The starting design was a 73-residue minibinder directed at a DUF5675 domain-containing protein from Bacteroidales.

Target sequence: MELTLNRIVKDKAYTLGKLLVDGEEFCHTLEPRWRSPEARKVPGRTAIPAGRYPVVITLSPKFKQWLPLLLHVPNFEGIRIHAGNTVKDTKGCILVGENTEKGVLSDSRLWVDRLKQRIVDAKERGEGVWITVDN

Starting binder sequence: DIIKAIIKAMEALKKGKEPEVEISYNMGDIEKMEFLRKNGRYFIIFIKKDGKKIIFNNLDDSEFDAVLKVLKQ

Here is the predicted structure of the unmutated complex.
């Protein structure tokens, strides 16, 4: 199963994207501010680098939930896909939901649950799950 | 501590002494987790109270090691 995160709005405070599942539009995403590779990383306020990452589901001690986790993200640890409404809810993780106004997601918990079900179904079929993050 | 139990199960499985490890995990309709190594892959499986199994993870060696590292933090 292939996830694609297309970053569509690079605001000074946030990054809005679109998540595709196997080429089909699924939902919107929200991340911290995107910064060019030459720019200084601002810890907790920087979107993860573009790349292709394996996705697994692990127990999050912080959220006490089994959540998607991106593996092998350069210079980042613990990058998950989880619920949230604004960029204040992430330090590098990918929030998912429906974009209802500038920098705001709605129904985020619903979209996390839908995405988790798609990932679990793929894992049951014996498929790897990958996310490609495009600038 | 459930995270310590998961770490211990994953480490035991990696050492190869057992082909599978089962731990109690009582959350919702889940009663157990099963950790299984088969054909060079690692499986993390939830077992429901009705006996139905759900494969939550199907990992290669690199993915398994990365998960274990994250859990130990």
């Amino acid at each position: 199963m292939e996830l694609t995160l297309n970053r569509i709005v690079k605001d000074k405070a946030y990054t809005l994207g679109k998540l595709l599942v196997d080429g089909e539009e699924f939902c919107h995403t929200l991340e911290p501010r995107w910064r060019s590779p030459e720019a200084r990383k601002v810890p907790g306020r920087t979107a993860i680098p573009a790349g292709r990452y394996p996705v697994v589901i692990t127990l999050s001690p912080k959220f006490k939930q089994w959540l998607p986790l991106l593996l092998h993200v350069p210079n980042f640890e613990g990058i998950r896909i989880h619920a949230g409404n604004t960029v204040k809810d992430t330090k590098g993780c990918i929030l998912v939901g429906e974009n209802t106004e500038k920098g705001v997601l709605s129904d985020s918990r619903l979209w996390v649950d839908r995405l988790k079900q798609r990932i679990v179904d793929a894992k049951e079929r014996g498929e790897g799950v990958w996310i490609t993050v495009d600038n | 501590d459930i995270i310590k139990a998961i770490i211990k199960a994953m480490e035991a499985l990696k050492k190869g002494k057992e082909p599978e490890v089962e731990i109690s995990y009582n959350m919702g309709d889940i009663e157990k987790m099963e950790f299984l190594r088969k054909n060079g892959r690692y499986f993390i499986i939830f077992i429901k109270k009705d006996g139905k199994k759900i494969i939550f993870n199907n990992l290669d060696d690199s993915e398994f090691d990365a998960v274990l590292k994250v859990l130990k933090q």

The binder met the target with both helices, several strands and their loops. Its I6, Y25, M33 and F46 gathered around target W66, while F56 reached target I57, W66 and V120. Its second helix lay along target V56, T58, L69, L71 and H72.

All structures and outcomes here come from computation, not from measurements of binding. Each round was compared with the parent, the best design up to that point. Residues belong to the binder unless labelled as the target's.

## Round 1

K48R, N58D and A66E came together. K48, in the third strand, had no lasting contact, loop residue N58 grazed target K123 and G126, and A66, in the second helix, rested on target L71.

The variant ranked far higher and became the parent. R48 formed a salt bridge with target E124, and E66 added a hydrogen bond to the backbone of target H72 while still touching L71. D58 made no stable contact. Both new polar links probably helped, though their shares could not be separated.

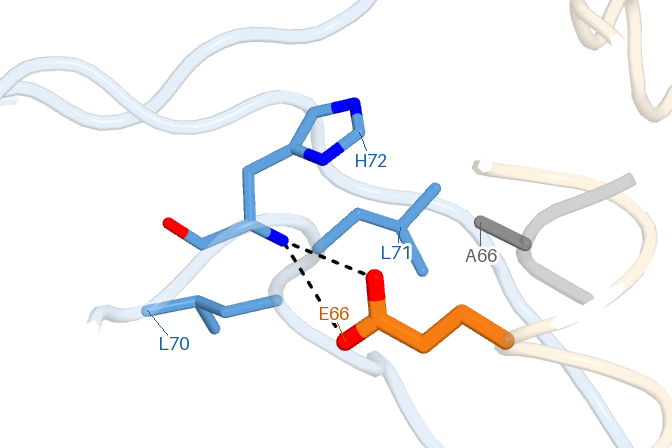
A66E beside target L70, L71 and H72, with the old side chain gray, the new one orange and target residues blue. Throughout, dashed lines are the polar contacts of just the one model drawn; the text goes by what most predictions agree on, which may be fewer bonds.

## Round 2

Next came I6V, F56L and V67N. I6, in the first helix, touched target W66, loop residue F56 lay against target I57, V120 and K123, and V67, in the second helix, met target T58.

Computed binding went down sharply. V6 traded target W66 for L59, L56 touched target W66 but lost V120, and N67 stayed by target T58. Thinner hydrophobic packing, including a polar amide in place of valine, may have been responsible.

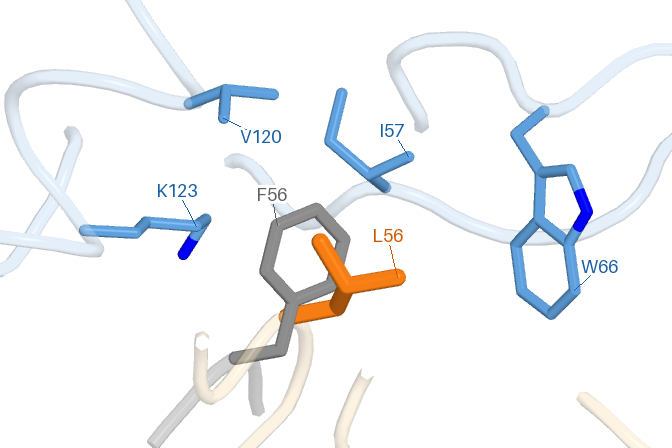
F56L with target I57, W66, V120 and K123.

## Round 3

F56E changed the same loop position, alongside I2L and M33L. I2, in the first helix, contacted target L59, and M33, in the second strand, contacted target W66.

This design outperformed the parent in silico and replaced it. Both leucines kept their predecessors' partners, while E56 only brushed target K123. Neighboring I54 and I55 now reached target V120, and I55 also met target I57, perhaps compensating for the missing ring.

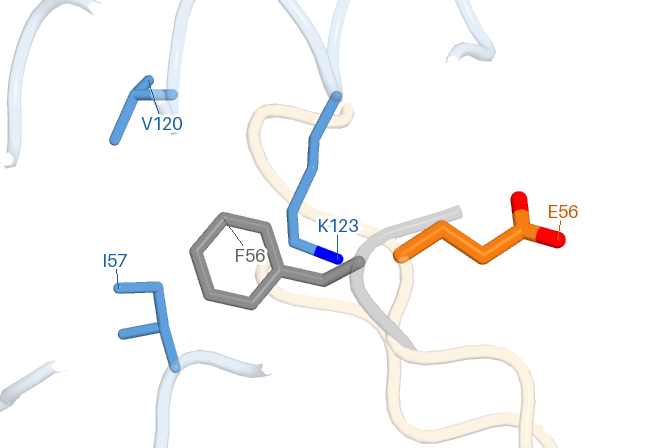
F56E with target I57, V120 and K123.

## Round 4

L33G removed a side chain that leaned on target W66, and K52A shortened a fourth-strand lysine that skimmed target E124.

The pair was predicted to bind more weakly. Neither new residue held a contact, and I54 and I55 lost target V120. Less cover for the tryptophan, a more flexible strand or the missing positive charge could each have contributed.

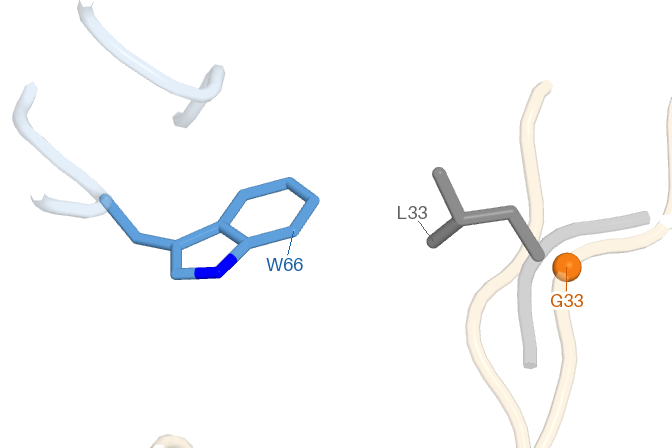
L33G near target W66.

## Round 5

L33F placed a ring at the position facing target W66. It came with K53I and I54H in the fourth strand, where K53 lightly touched target E124 and I54 sat against target V120 and E124.

The variant ranked lower. F33 retained the tryptophan contact and I53 remained marginal, but H54 made only glancing contact with isoleucine's former partners. A polar ring may have suited target V120 poorly.

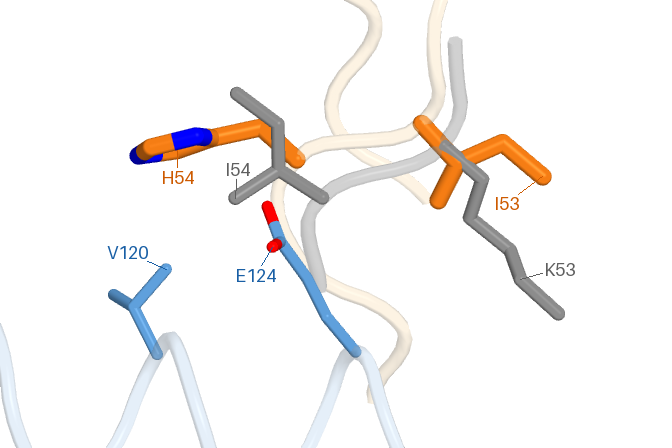
I54H and K53I with target V120 and E124.

## Round 6

I54V alone trimmed one carbon from the residue lying on target V120 and E124.

Computed binding was essentially unchanged, and the parent stayed. V54 only grazed target V120, K123 and E124, suggesting that close packing here was dispensable with a small aliphatic replacement.

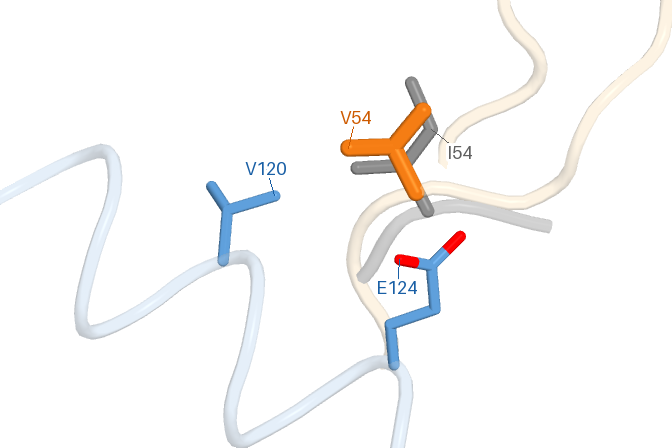
I54V with target V120 and E124.

## Round 7

I54Y was combined with I55S and E66S. Beside I54 and its target V120 and E124 contacts, I55 touched target I57, V120 and K123, while E66 held target L71 and the H72 backbone.

The design underperformed badly in silico. It could not be placed reliably on the target, so its contacts were unknown. Altering two separate parts of the interface at once may have been too disruptive.

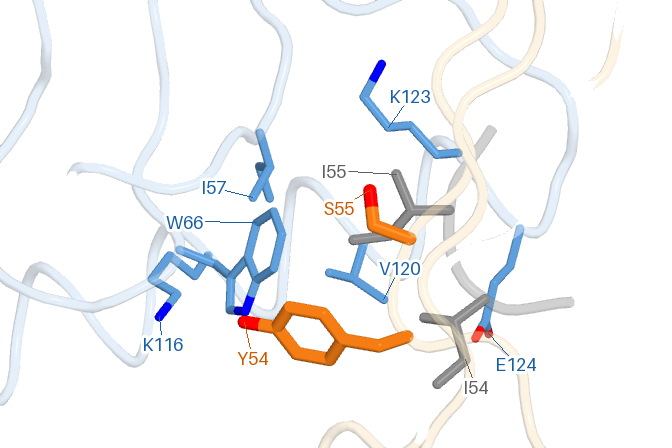
I54Y and I55S with target I57, W66, K116, V120, K123 and E124.

## Round 8

E63H and K69Y both fell in the second helix. E63 touched target L71 and hydrogen-bonded to target H72, and K69 formed a salt bridge with target E77.

These substitutions were expected to reduce affinity. H63 preserved the old contacts and added target P54. Y69 offered target E77 a hydrogen bond in place of a charge pair, and Q73 lost its own bond to that glutamate. Weaker attraction to the acid was a plausible cause.

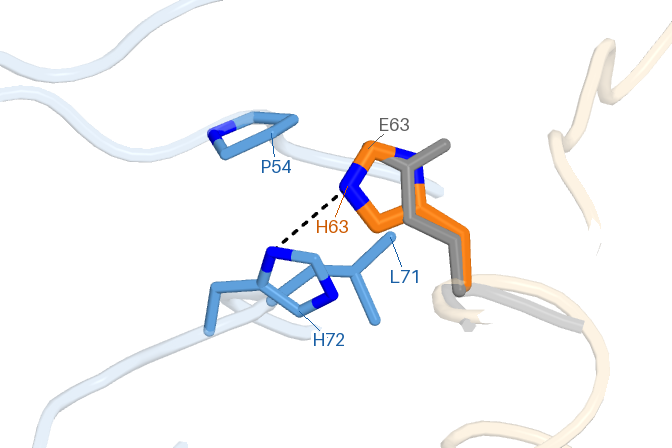
E63H with target P54, L71 and H72.

## Round 9

I54V and K69Y returned, at the positions facing target V120 and E77. They were joined by V67Y, whose valine contacted target T58.

The result ranked far below the parent. Y67 reached target V56 and hydrogen-bonded to the target I57 backbone, yet I55 lost target I57, and the E77 salt bridge disappeared again. Because I54V alone had been neutral, the tyrosines were the likelier culprits.

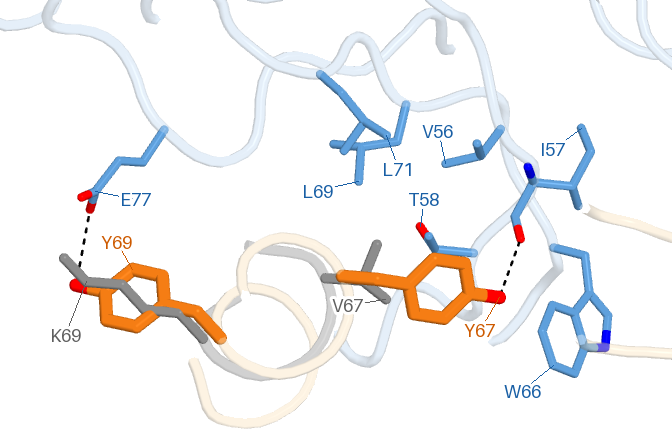
V67Y and K69Y with target V56, I57, T58, L69, L71 and E77.

## Round 10

F46H replaced a third-strand ring lying against target I57 and W66. E63M and E66K replaced the glutamates that hydrogen-bonded to target H72.

Computed binding fell steeply. H46 kept only target W66, M63 touched target P54 and L71, and K66 formed a salt bridge with target E77. That new pair apparently could not offset the lost H72 bonds and reduced packing.

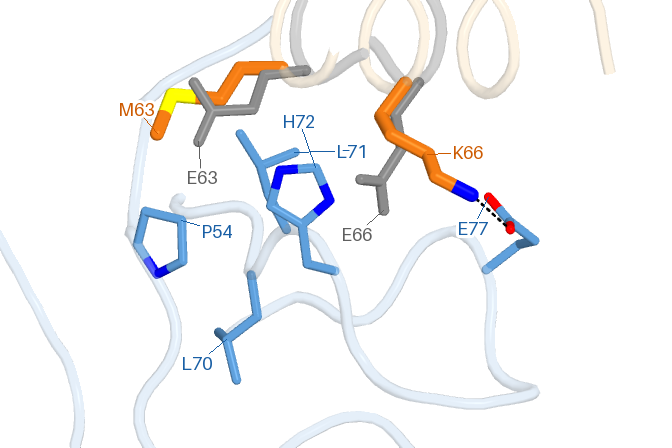
E63M and E66K with target P54, L71, H72 and E77.

## Round 11

M27W and E56W introduced tryptophans into two loops. M27 touched target W66, while E56 had only a faint contact with target K123.

The variant ranked about level with the parent and was not kept. W27 extended to target K116 and V120, and W56 covered target I57, W66, V120 and K123. However, I54 and I55 lost target V120, so the rings may simply have displaced existing packing.

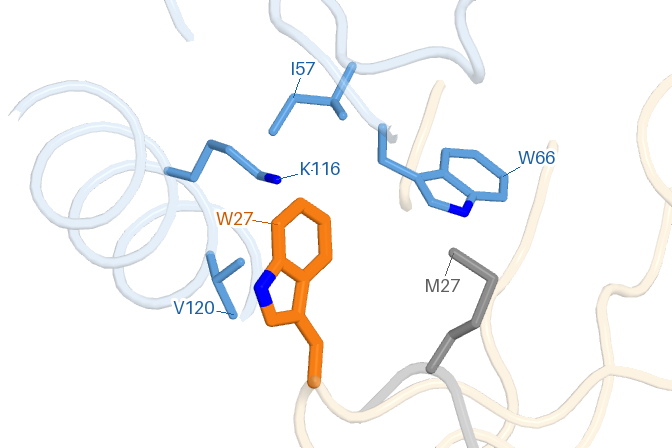
M27W with target I57, W66, K116 and V120, the old binder laid onto the new pose.

## Round 12

M27F offered a different ring at the position touching target W66. It was paired with I55K, where isoleucine contacted target I57, V120 and K123.

This design was predicted to bind more tightly and became the parent. F27 spanned target I57, W66 and V120, K55 merely brushed target K123, and I6 regained target W66. Phenylalanine seemed to take over the hydrophobic role of I55, although neither substitution was tested alone.

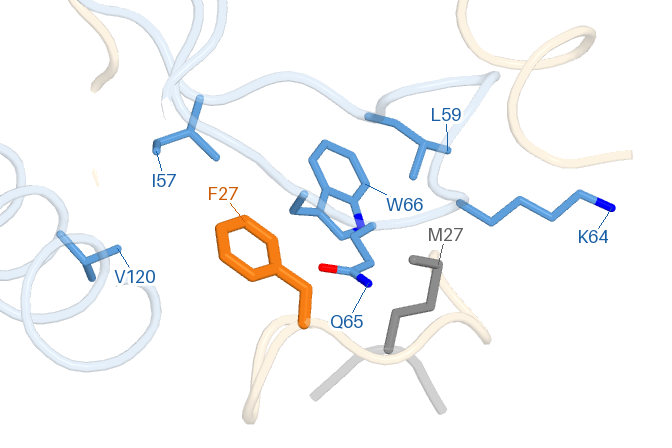
M27F with target I57, W66 and V120.

## Round 13

I6V shortened a residue now touching target L59 and W66, and E66I replaced the glutamate at target L71 and H72.

The pair underperformed in silico. V6 kept just a light touch on target L59, and I66 had no persistent partner. Valine probably lacked the reach, and isoleucine's side chain could not accept the hydrogen bond.

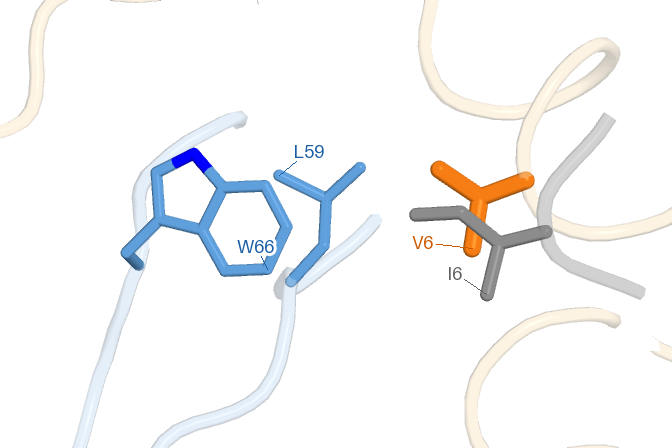
I6V with target L59 and W66.

## Round 14

E66D alone kept the negative charge but shortened the side chain that lay on target L71 and bonded to the H72 backbone.

It was expected to reduce affinity greatly. D66 still hydrogen-bonded to target H72, but no longer to its backbone, and lost target L71. E63 also lost its bond to the histidine, while S62 gained one. Glutamate's extra methylene apparently allowed packing and backbone bonding together.

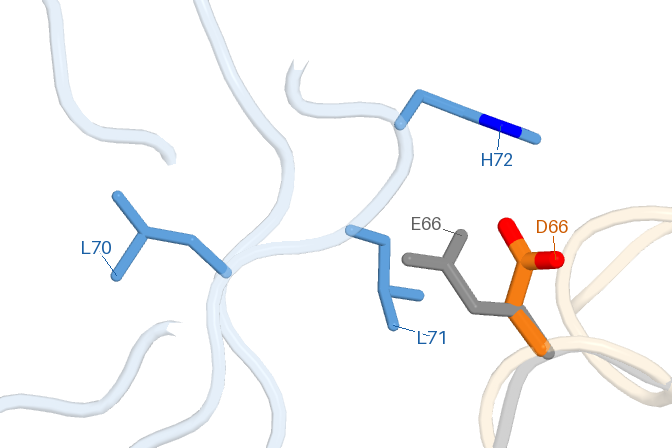
E66D with target L70, L71 and H72.

## Round 15

F27I removed the ring spanning target I57, W66 and V120, while V67N changed a valine now resting on target L71.

The variant ranked much lower, and no dependable binding arrangement emerged. Weakening two hydrophobic contacts was a possible explanation, but there were no contacts to check it against.

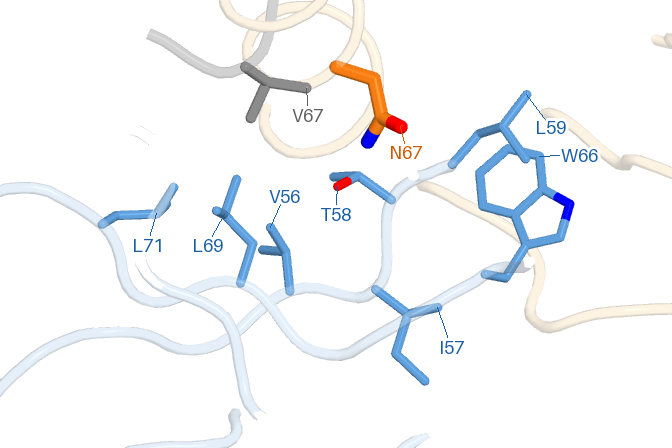
V67N with target V56, T58, L69 and L71.

## Round 16

I6F, F27Y and K52R were tried together. I6 touched target L59 and W66, F27 covered target I57, W66 and V120, and K52 skimmed target E124.

Computed binding went down by a wide margin. F6 and Y27 each retained only target W66, R52 remained loosely near target E124, and N57 lost its links to target K123, G128 and V129. The added bulk or hydroxyl may have unsettled the fit.

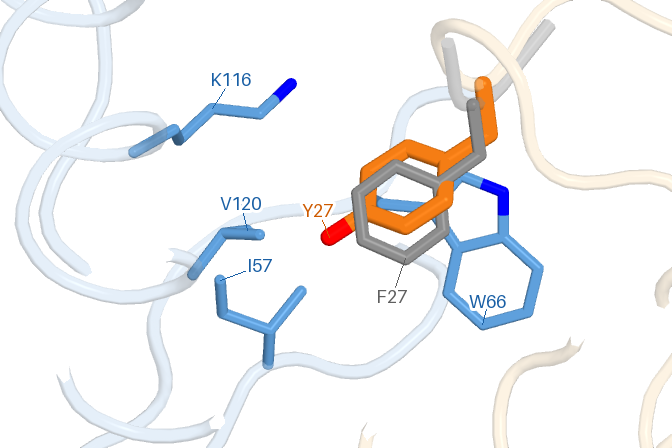
F27Y with target I57, W66, K116 and V120.

## Round 17

K52R was then made alone, replacing the lysine at the fringe of target E124.

It ranked higher and was carried forward. R52 formed a salt bridge with target E124, probably helped by arginine's reach and broad charged group. This suggested that the previous loss arose from I6F, F27Y or both.

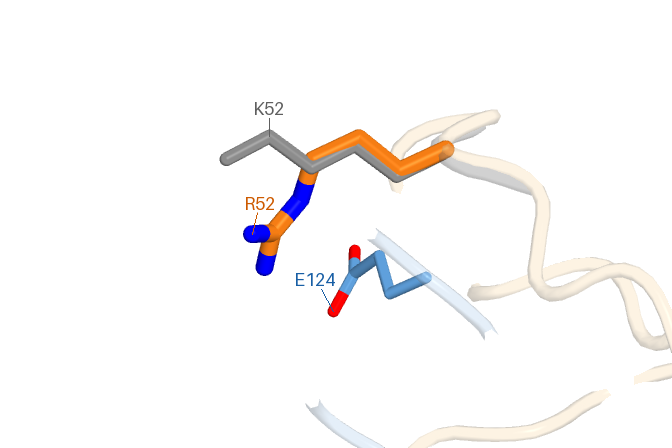
K52R with target E124.

## Round 18

L33Y, E56L and Q73W followed. L33 by now only grazed target W66. E56 touched target V56, hydrogen-bonded to the target I57 backbone and formed a salt bridge with target K123. Terminal Q73 hydrogen-bonded to target E77.

The design was predicted to bind far more weakly. Y33 hydrogen-bonded to target W66, L56 met target I57 and W66, and W73 lay on target G78. These gains seemingly failed to repay the lost salt bridge and side-chain hydrogen bonds.

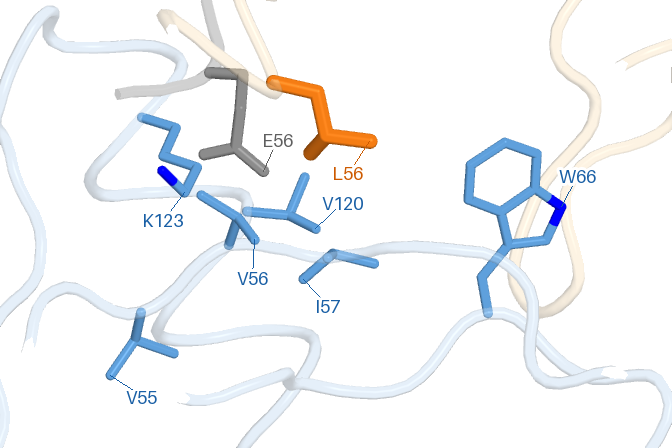
E56L with target V56, I57, W66 and K123.

## Round 19

E56V changed the same glutamate, the partner of target I57 and K123. L59R replaced a loop leucine lightly touching target V56 and L71.

The variant underperformed severely in silico, and its position on the target was uncertain. Removing the acid while putting a charge near nonpolar residues may have been unfavorable, though no contacts could confirm this.

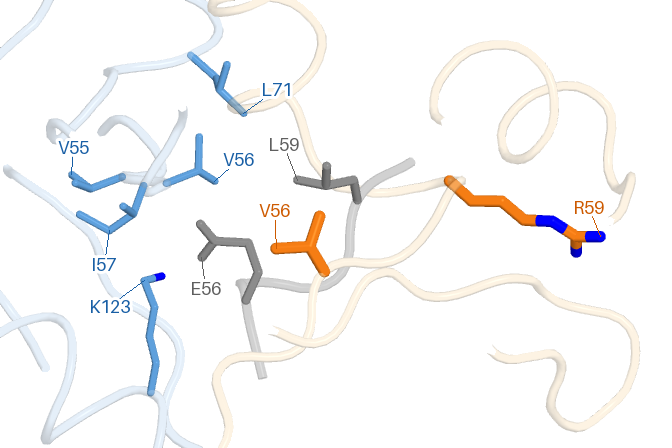
E56V and L59R with target V56, I57, L71 and K123, the variant laid onto the earlier design's pose.

## The resulting design

The best design came from round 17 and ranked far above the start, with a confidently predicted interface. It carried I2L, M27F, M33L, K48R, K52R, I55K, F56E, N58D and A66E.

Final binder sequence: DLIKAIIKAMEALKKGKEPEVEISYNFGDIEKLEFLRKNGRYFIIFIRKDGRKIKENDLDDSEFDEVLKVLKQ

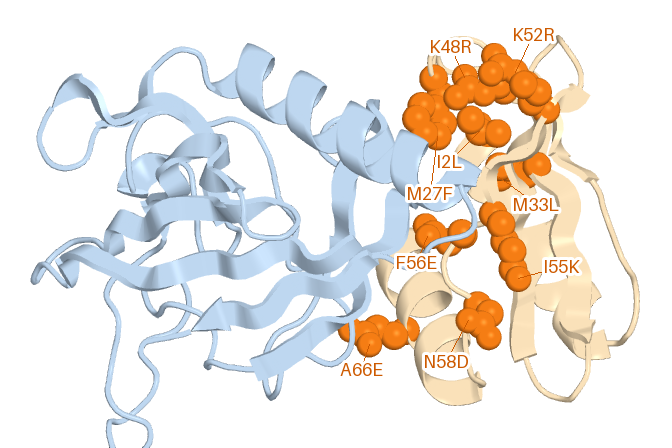
The final complex, with the target pale blue, the binder pale orange and side chains that differ from the start as orange spheres.

The predictions favored a hydrophobic cluster around target I57, L59, W66 and V120, supplied by L2, I3, I6, I23, Y25, F27 and F46, with an aliphatic residue at 54. Phenylalanine suited position 27, and small nonpolar V67 suited target T58 and L71.

Around that cluster, they favored well-placed polar partners: arginines at 48 and 52 for target E124, E56 and N57 for target K123 and nearby backbone, glutamates at 63 and 66 for target H72, and K69 and Q73 for target E77. Single substitutions gave the firmest evidence, supporting arginine over lysine at 52 and glutamate over aspartate at 66.

The predictions argued against shortening E66 and, less certainly because those changes came in groups, against shrinking I6, putting asparagine or tyrosine at 67, or giving up the salt bridges at 56 and 69. Larger rings often added contacts without raising computed binding, so reach and chemical fit appeared to matter more than size.